# Reading side-chain swaps in a nanobody against a Nostocales cupin

An aspartate on a loop of this cupin from Nostocales offers a binder two kinds of handhold: a charged side chain and a backbone open to hydrogen bonding. A glutamate and several hydrophobic residues lie beside it. All complexes described here are computer models, and the binding outcomes are predicted from them rather than measured.

Target sequence: MTEQNFVDTDTRQWLEIDLLPGTKILSLAEPVPQGSIHKLKMAAGTIIPVHFHPCDEYVYVLQGTIETGGRECTPGTFWFTPANTKNGPHRAITSVEILTIRLGQMGVFESLSTS

Starting nanobody: QVQLVESGGALVQPGGSLRLSCAASGFTFKDYDMRWYRQAPGKEREWVAAISPGEGKPTYEDSVKGRFTISRDDARNTVYLQMNSLKPEDTAVYYCAAVDPRGVSDPFRTNGKKHWGQGTQVTVSS

Modelled complex:
């Protein structure tokens, strides 16, 4: 890209993540190949299981309360998960909206709610 | 051909109970994640409950937890939603959905095929 690129999130469609019922994703950008900048919504009670990314990931809480890393995170909380370290589980205590910057591919999940 | 057929929707007074059923065909039911969604007038379709294959571990959206129970009968290829203590805000068209959880290389996939029923109307009115 050789110029400013804008995303008007009011006109973009939230898409449900197939294997994570209660979650929806809104893609904003691909900062590096196979990376992602996106917003994530979680319905209250949703759990994202433990997972590992082969890359750095940064998260900022926009709305609601999410439990991760043994703590409750409220709006304004920022966290960094270094490549190949344990990430999650993440539990939505309320409905949650977060901004995520992932600098590479997804990697693997330890387990999902389905086999 | 995959087919999901919901039944059991009705008009009921607040505090009442209903049991929804979803009869499935055209796939190996026991291997699929089965789900209920609902869509109230003027709102997006929302996830309500899910039940995994195998042990059948249920999950619920918080507003229905303790009032709704999802269950499955793999011998009859049927998923159920028992709805107790119904409230006017539970008024919606309820949809059954099926998702194959196997063979996924991208766990954040959003473009996988989800099979839907046509829905059954639940109305909770005083």
């Amino acid at each position: 890209m050789t110029e400013q690129n804008f995303v008007d999130t009011d006109t973009r469609q939230w898409l449900e993540i197939d294997l994570l019922p209660g979650t929806k994703i809104l893609s904003l950008a691909e900062p590096v190949p196979q990376g992602s900048i996106h917003k994530l919504k979680m319905a209250a009670g949703t759990i994202i299981p433990v997972h590992f990314h082969p890359c750095d990931e940064y998260v900022y809480v926009l709305q609601g309360t999410i439990e991760t890393g043994g703590r409750e995170c409220t709006p304004g909380t920022f966290w960094f998960t270094p490549a190949n370290t344990k990430n999650g589980p993440h539990r939505a205590i309320t409905s949650v909206e977060i901004l995520t910057i992932r600098l590479g591919q997804m990697g693997v999940f330890e387990s999902l709610s389905t086999s | 051909q995959v087919q999901l057929v919901e039944s059991g929707g009705a008009l009921v007074q607040p505090g009442g109970s209903l049991r929804l059923s979803c009869a499935a065909s055209g796939f190996t039911f026991k291997d699929y994640d089965m789900r209920w969604y609902r869509q109230a007038p003027g709102k997006e379709r929302e996830w309500v409950a899910a039940i995994s294959p195998g042990e059948g571990k249920p999950t619920y959206e918080d507003s229905v937890k303790g009032r709704f129970t999802i269950s499955r009968d793999d011998a009859r290829n049927t998923v159920y939603l028992q709805m107790n203590s119904l409230k006017p805000e539970d008024t919606a068209v309820y949809y059954c959905a099926a998702v194959d959880p196997r063979g996924v290389s991208d766990p954040f996939r959003t473009n996988g095929k989800k099979h839907w029923g046509q829905g059954t109307q639940v109305t909770v009115s005083s």

Numbering runs sequentially along each chain, without an antibody scheme. The aspartate is target Asp18, which meets binder Arg35 in CDR1 and Arg109 and Gly112 in CDR3. Each variant is compared with its parent, the best design so far.

## Arginine 35 to lysine, glycine 112 to lysine

With both lysines in place, predicted binding deteriorates sharply. In the parent, Arg35 hydrogen-bonds to the backbone of target Asp18 and rests against Pro21, while the binder's Gly112 backbone also bonds to Asp18. The variant has no reliable modelled pose, and either swap could be responsible.

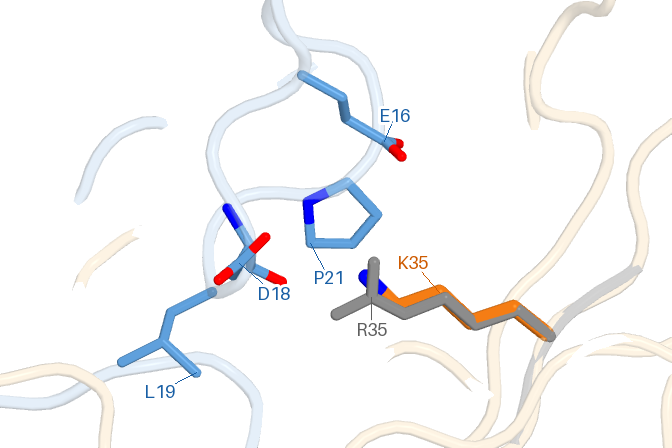
Arginine 35 to lysine, overlaid on the parent's pose, with the old side chain gray, the new one orange, and target Glu16, Asp18, Leu19 and Pro21 blue. Throughout, dashed lines are the polar contacts of just the one model drawn; some don't hold up in repeat predictions, and the text doesn't count them.

## Aspartate 106 to glutamate, asparagine 111 to threonine

Carrying these CDR3 swaps, the nanobody is expected to bind far more weakly. The original residues only graze target Met106 and Asp18, respectively, so their contacts do not explain why the variant cannot be placed with confidence.

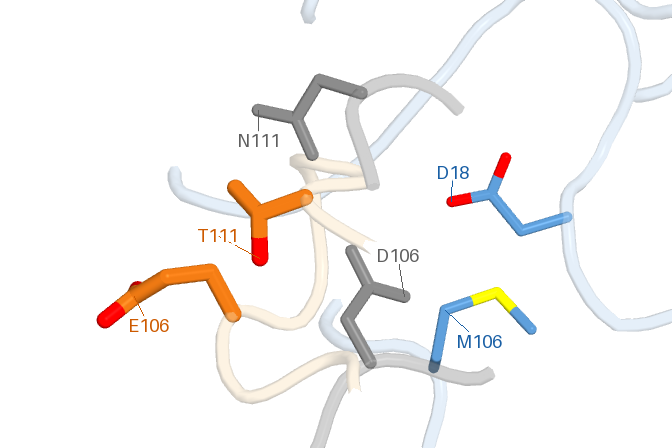
Aspartate 106 to glutamate and asparagine 111 to threonine, overlaid on the parent's pose near target Asp18 and Met106.

## Aspartate 33 to isoleucine, serine 52 to threonine

The Ile33 and Thr52 variant shows greatly reduced predicted binding. In the parent, Asp33 in CDR1 has no steady partner, and Ser52 in CDR2 just brushes target Thr114. Two branched side chains may crowd this region, but there is no dependable pose to confirm it.

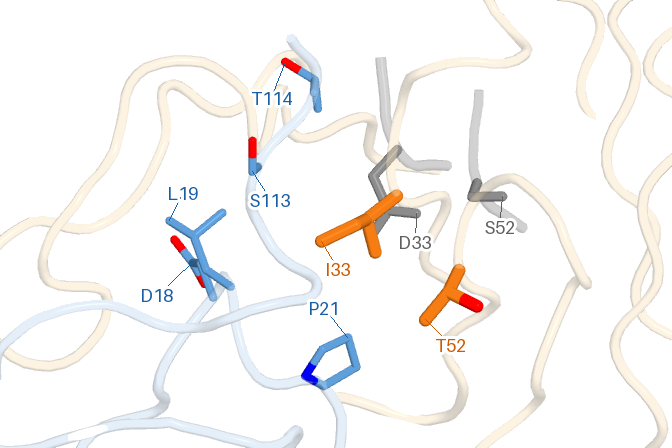
Aspartate 33 to isoleucine and serine 52 to threonine, near target Asp18, Pro21 and Thr114.

## Arginine 35 to lysine

Swapping in Lys35 alone greatly weakens modelled binding and leaves the pose uncertain. Lysine keeps the positive charge, so charge appears insufficient. Arginine's flat, multi-donor guanidinium group probably suits the target's Asp18 backbone and Pro21 ring better.

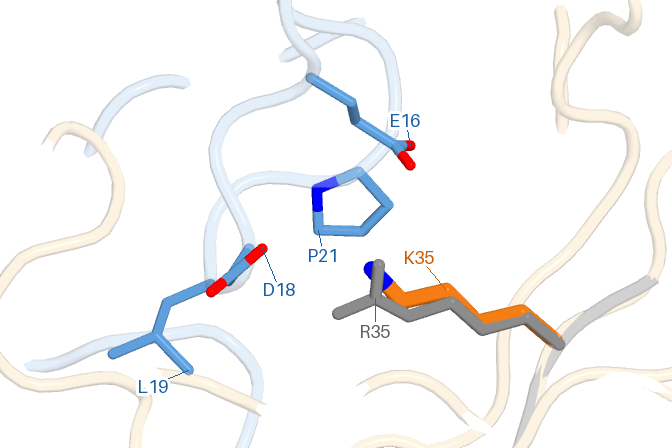
Arginine 35 to lysine, overlaid on the parent's pose beside target Glu16, Asp18 and Pro21.

## Arginine 35 to tryptophan

With Trp35, predicted binding deteriorates steeply, and no convincing pose emerges. Tryptophan is flat but also bulky and neutral, with only one side-chain donor. Together with lysine, it suggests that this position needs arginine's combination of reach and hydrogen bonding. The starting design remains the parent.

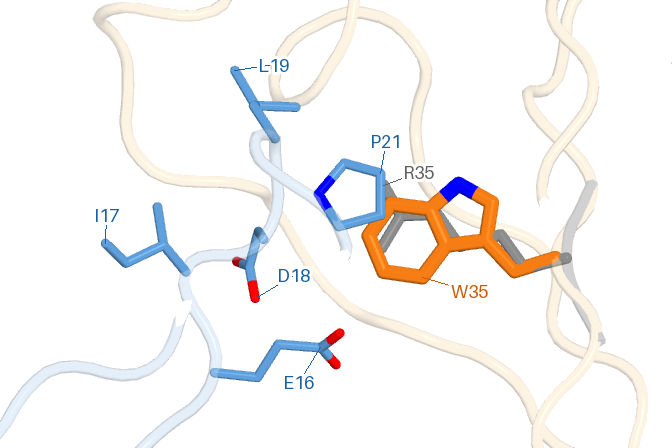
Arginine 35 to tryptophan, overlaid on the parent's pose beside target Glu16, Asp18 and Pro21.

## Aspartate 33 to alanine, glycine 112 to alanine

Carrying both alanines, the nanobody is predicted to bind about as well as its parent. Ala33 reaches target Ser115, and Ala112 adds packing against target Asp18 while keeping its backbone bond. Elsewhere, binder Glu46 gains a salt bridge to target Lys24 and binder Pro107 meets target Leu112, but binder Ala50 leaves target Pro21. The extra contacts bring no clear benefit, and the pair is set aside.

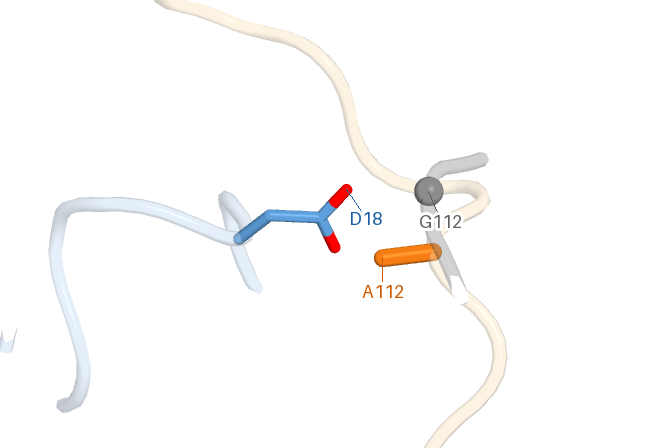
Glycine 112 to alanine, beside target Asp18.

## Proline 101 to leucine, glycine 112 to alanine

The Leu101 and Ala112 variant shows improved predicted binding. Pro101 in CDR3 hardly reaches target Leu19, whereas the longer leucine lies against both Leu19 and Asp18, plausibly burying more of the loop. Ala112 again nestles against target Asp18, while binder Arg109 loses its packing there. This comparison cannot divide the credit, and both swaps pass into the new parent.

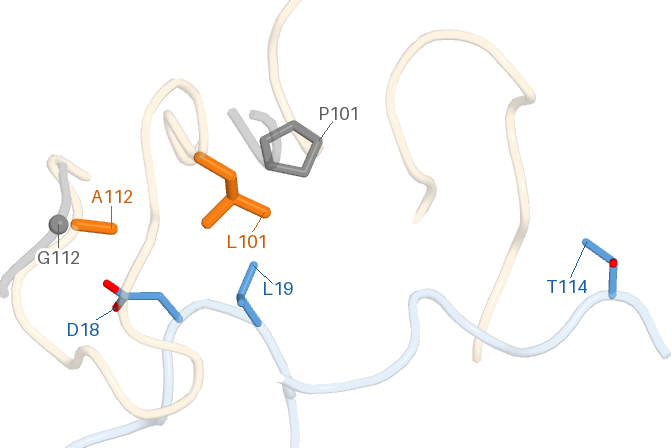
Proline 101 to leucine and glycine 112 to alanine, with target Asp18, Leu19 and Thr114.

## Aspartate 33 to alanine

Placing Ala33 in this parent strengthens modelled binding. Where aspartate has no steady contact, alanine touches target Ser115. Binder Ala50 and Ser52 now meet that serine too, and Arg35 hydrogen-bonds to its backbone. A small, neutral side chain seems to let the end of the target chain settle in. The same two alanines give no gain alongside Pro101, which suggests that the benefit depends on Leu101. This variant becomes the parent.

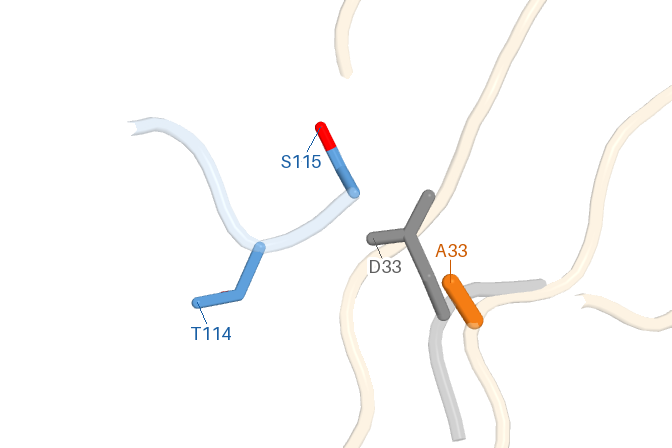
Aspartate 33 to alanine, with target Thr114 and Ser115.

## Serine 52 to threonine, alanine 112 to threonine

With the two threonines, predicted binding stays about level. Thr52 preserves the contact with target Ser115. Thr112 adds a hydrogen bond to target Asp18, but binder Arg109 loses its salt bridge to that residue, perhaps an even trade. The parent stays.

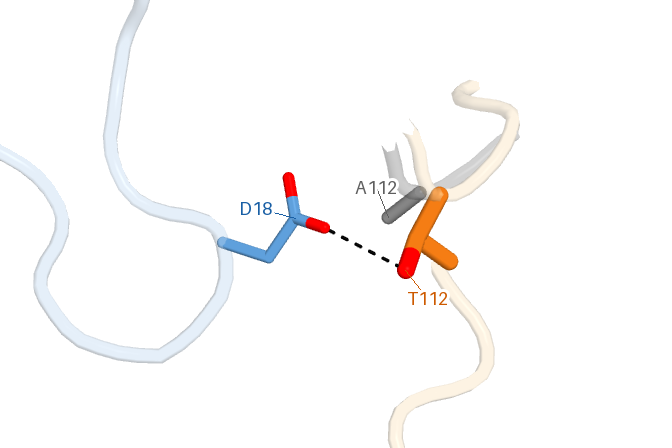
Alanine 112 to threonine, beside target Asp18.

## Serine 52 to tyrosine, alanine 112 to serine

Carrying Tyr52 and Ser112, the nanobody is expected to be a much weaker binder. Ser112 adds a hydrogen bond to target Asp18, as threonine does. Tyr52 only skims the target, and binder Ala33, Arg35 and Ala50 all lose hold of target Ser115. The large ring may displace the chain end, although the swap is not tested alone.

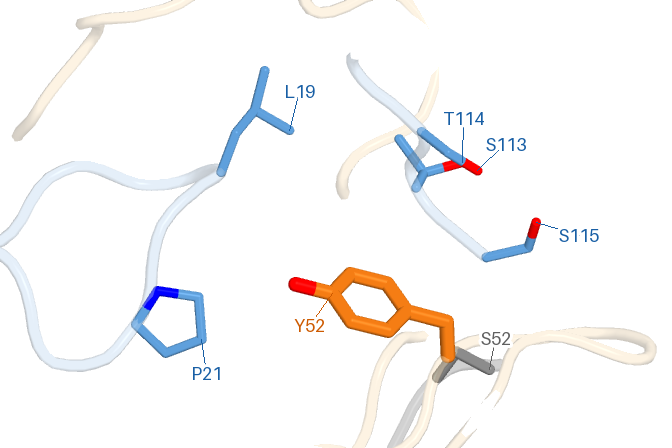
Serine 52 to tyrosine, near target Leu19, Pro21, Ser113 and Ser115.

## Alanine 33 to glycine, lysine 114 to leucine

The Gly33 and Leu114 variant shows reduced predicted binding. Without its methyl group, residue 33 loses target Ser115. Leu114 in CDR3 touches target Glu16 but cannot replace lysine's salt bridge. Binder Ala112 also lets go of target Asp18, which binder Val99 now contacts. Either swap could contribute to the decline.

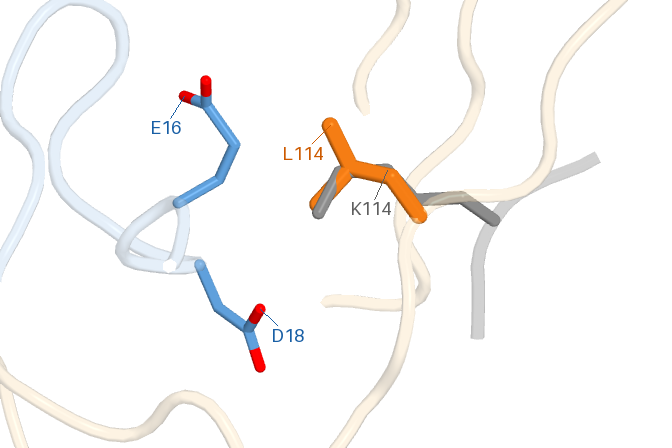
Lysine 114 to leucine, with target Glu16 and Asp18.

## Phenylalanine 108 to glutamate, arginine 109 to lysine

Putting Glu108 and Lys109 into CDR3 leaves modelled binding much as it is. Phe108 sits in a hydrophobic patch formed by target Ile17, Leu20, Leu40, Met106 and Phe109. Glutamate instead touches target Ile25 and Met106 and forms a salt bridge with Arg102, which may compensate. Lys109 retains arginine's backbone bond and salt bridge to target Asp18. Neither swap is kept.

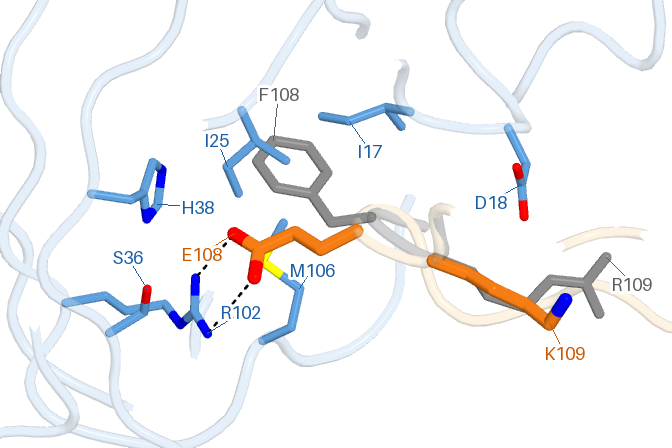
Phenylalanine 108 to glutamate and arginine 109 to lysine, with target Asp18, Ile25, Arg102 and Met106.

## Arginine 109 to glycine

With Gly109, predicted binding remains essentially unchanged. The salt bridge to target Asp18 disappears, but the backbone-to-backbone bond survives. Binder Thr110 gains a backbone bond to that aspartate while losing contact with target Glu16 and Ile17. Position 109 apparently works mainly through its backbone. The parent is retained.

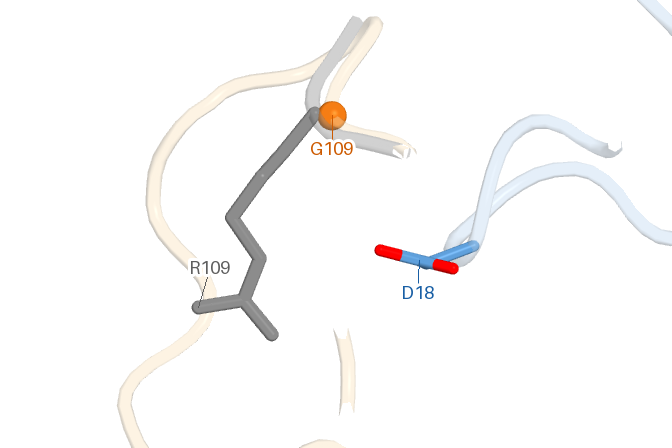
Arginine 109 to glycine, beside target Asp18.

## Leucine 101 to aspartate, serine 105 to methionine

Carrying Asp101 and Met105, the nanobody is predicted to bind far more weakly, with no trustworthy pose. The parent's Leu101 contacts target Asp18, Leu19, Thr114 and Ser115, while its CDR3 neighbour Ser105 has no stable partner. A carboxylate could sacrifice that packing and repel Asp18, though methionine may share the blame.

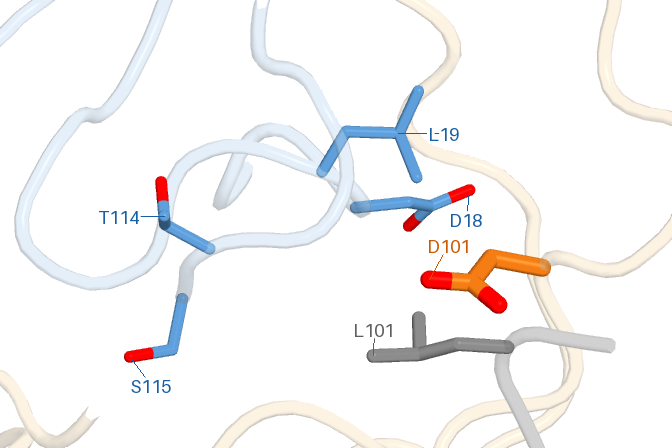
Leucine 101 to aspartate, with target Asp18, Leu19, Thr114 and Ser115.

## Leucine 101 to glutamine, phenylalanine 108 to alanine

The Gln101 and Ala108 variant shows sharply reduced predicted binding and cannot be positioned reliably. Glutamine makes a hydrophobic contact polar, and alanine offers neither phenylalanine's bulk nor glutamate's salt bridge. Their separate costs are unknown.

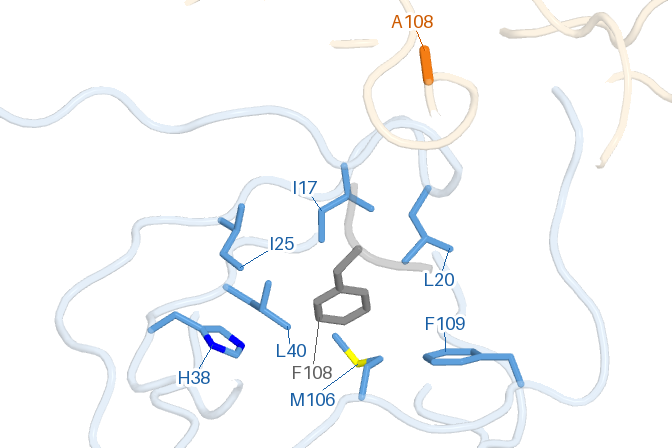
Phenylalanine 108 to alanine, overlaid on the parent's pose among target Ile17, Leu20, Leu40, Met106 and Phe109.

## The resulting design

The best design overall combines aspartate 33 to alanine, proline 101 to leucine and glycine 112 to alanine. Its predicted binding is far better than that of the starting nanobody, with moderate confidence in the modelled interface.

Final sequence: QVQLVESGGALVQPGGSLRLSCAASGFTFKDYAMRWYRQAPGKEREWVAAISPGEGKPTYEDSVKGRFTISRDDARNTVYLQMNSLKPEDTAVYYCAAVDLRGVSDPFRTNAKKHWGQGTQVTVSS

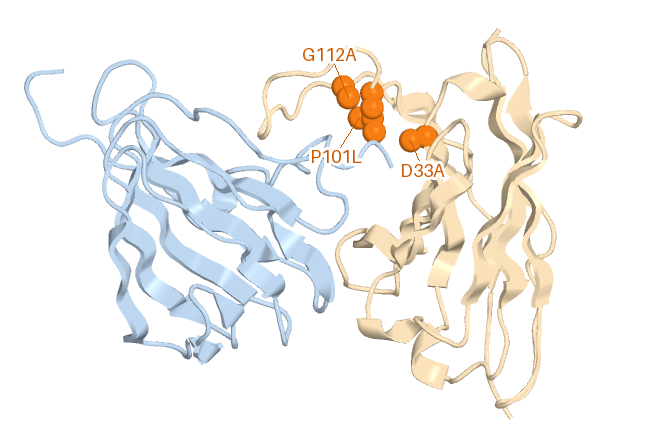
The final complex, with the target pale blue, the binder pale orange and side chains that differ from the start as orange spheres.

## What this target wants from a binder

The predictions favor a binder that grips the target loop from Glu16 to Pro21. Binder Arg35 and a hydrophobic Leu101 appear central, supported by backbone bonds from CDR3 to target Asp18. Binder Tyr37 and Lys114 supply a hydrogen bond and a positive charge for target Glu16. Alanine at binder position 33 and a small residue at 52 accommodate target Ser115.

The models allow more freedom at binder position 109, and accept alanine or threonine at 112. Position 108 seems able to use either aromatic packing or a salt bridge. They argue against replacing Arg35, even with lysine. On the less certain evidence of paired swaps, they also discourage polar residues at 101, a large ring at 52, isoleucine or glycine at 33, losing the charge at 114, and changing Asp106 and Asn111 together.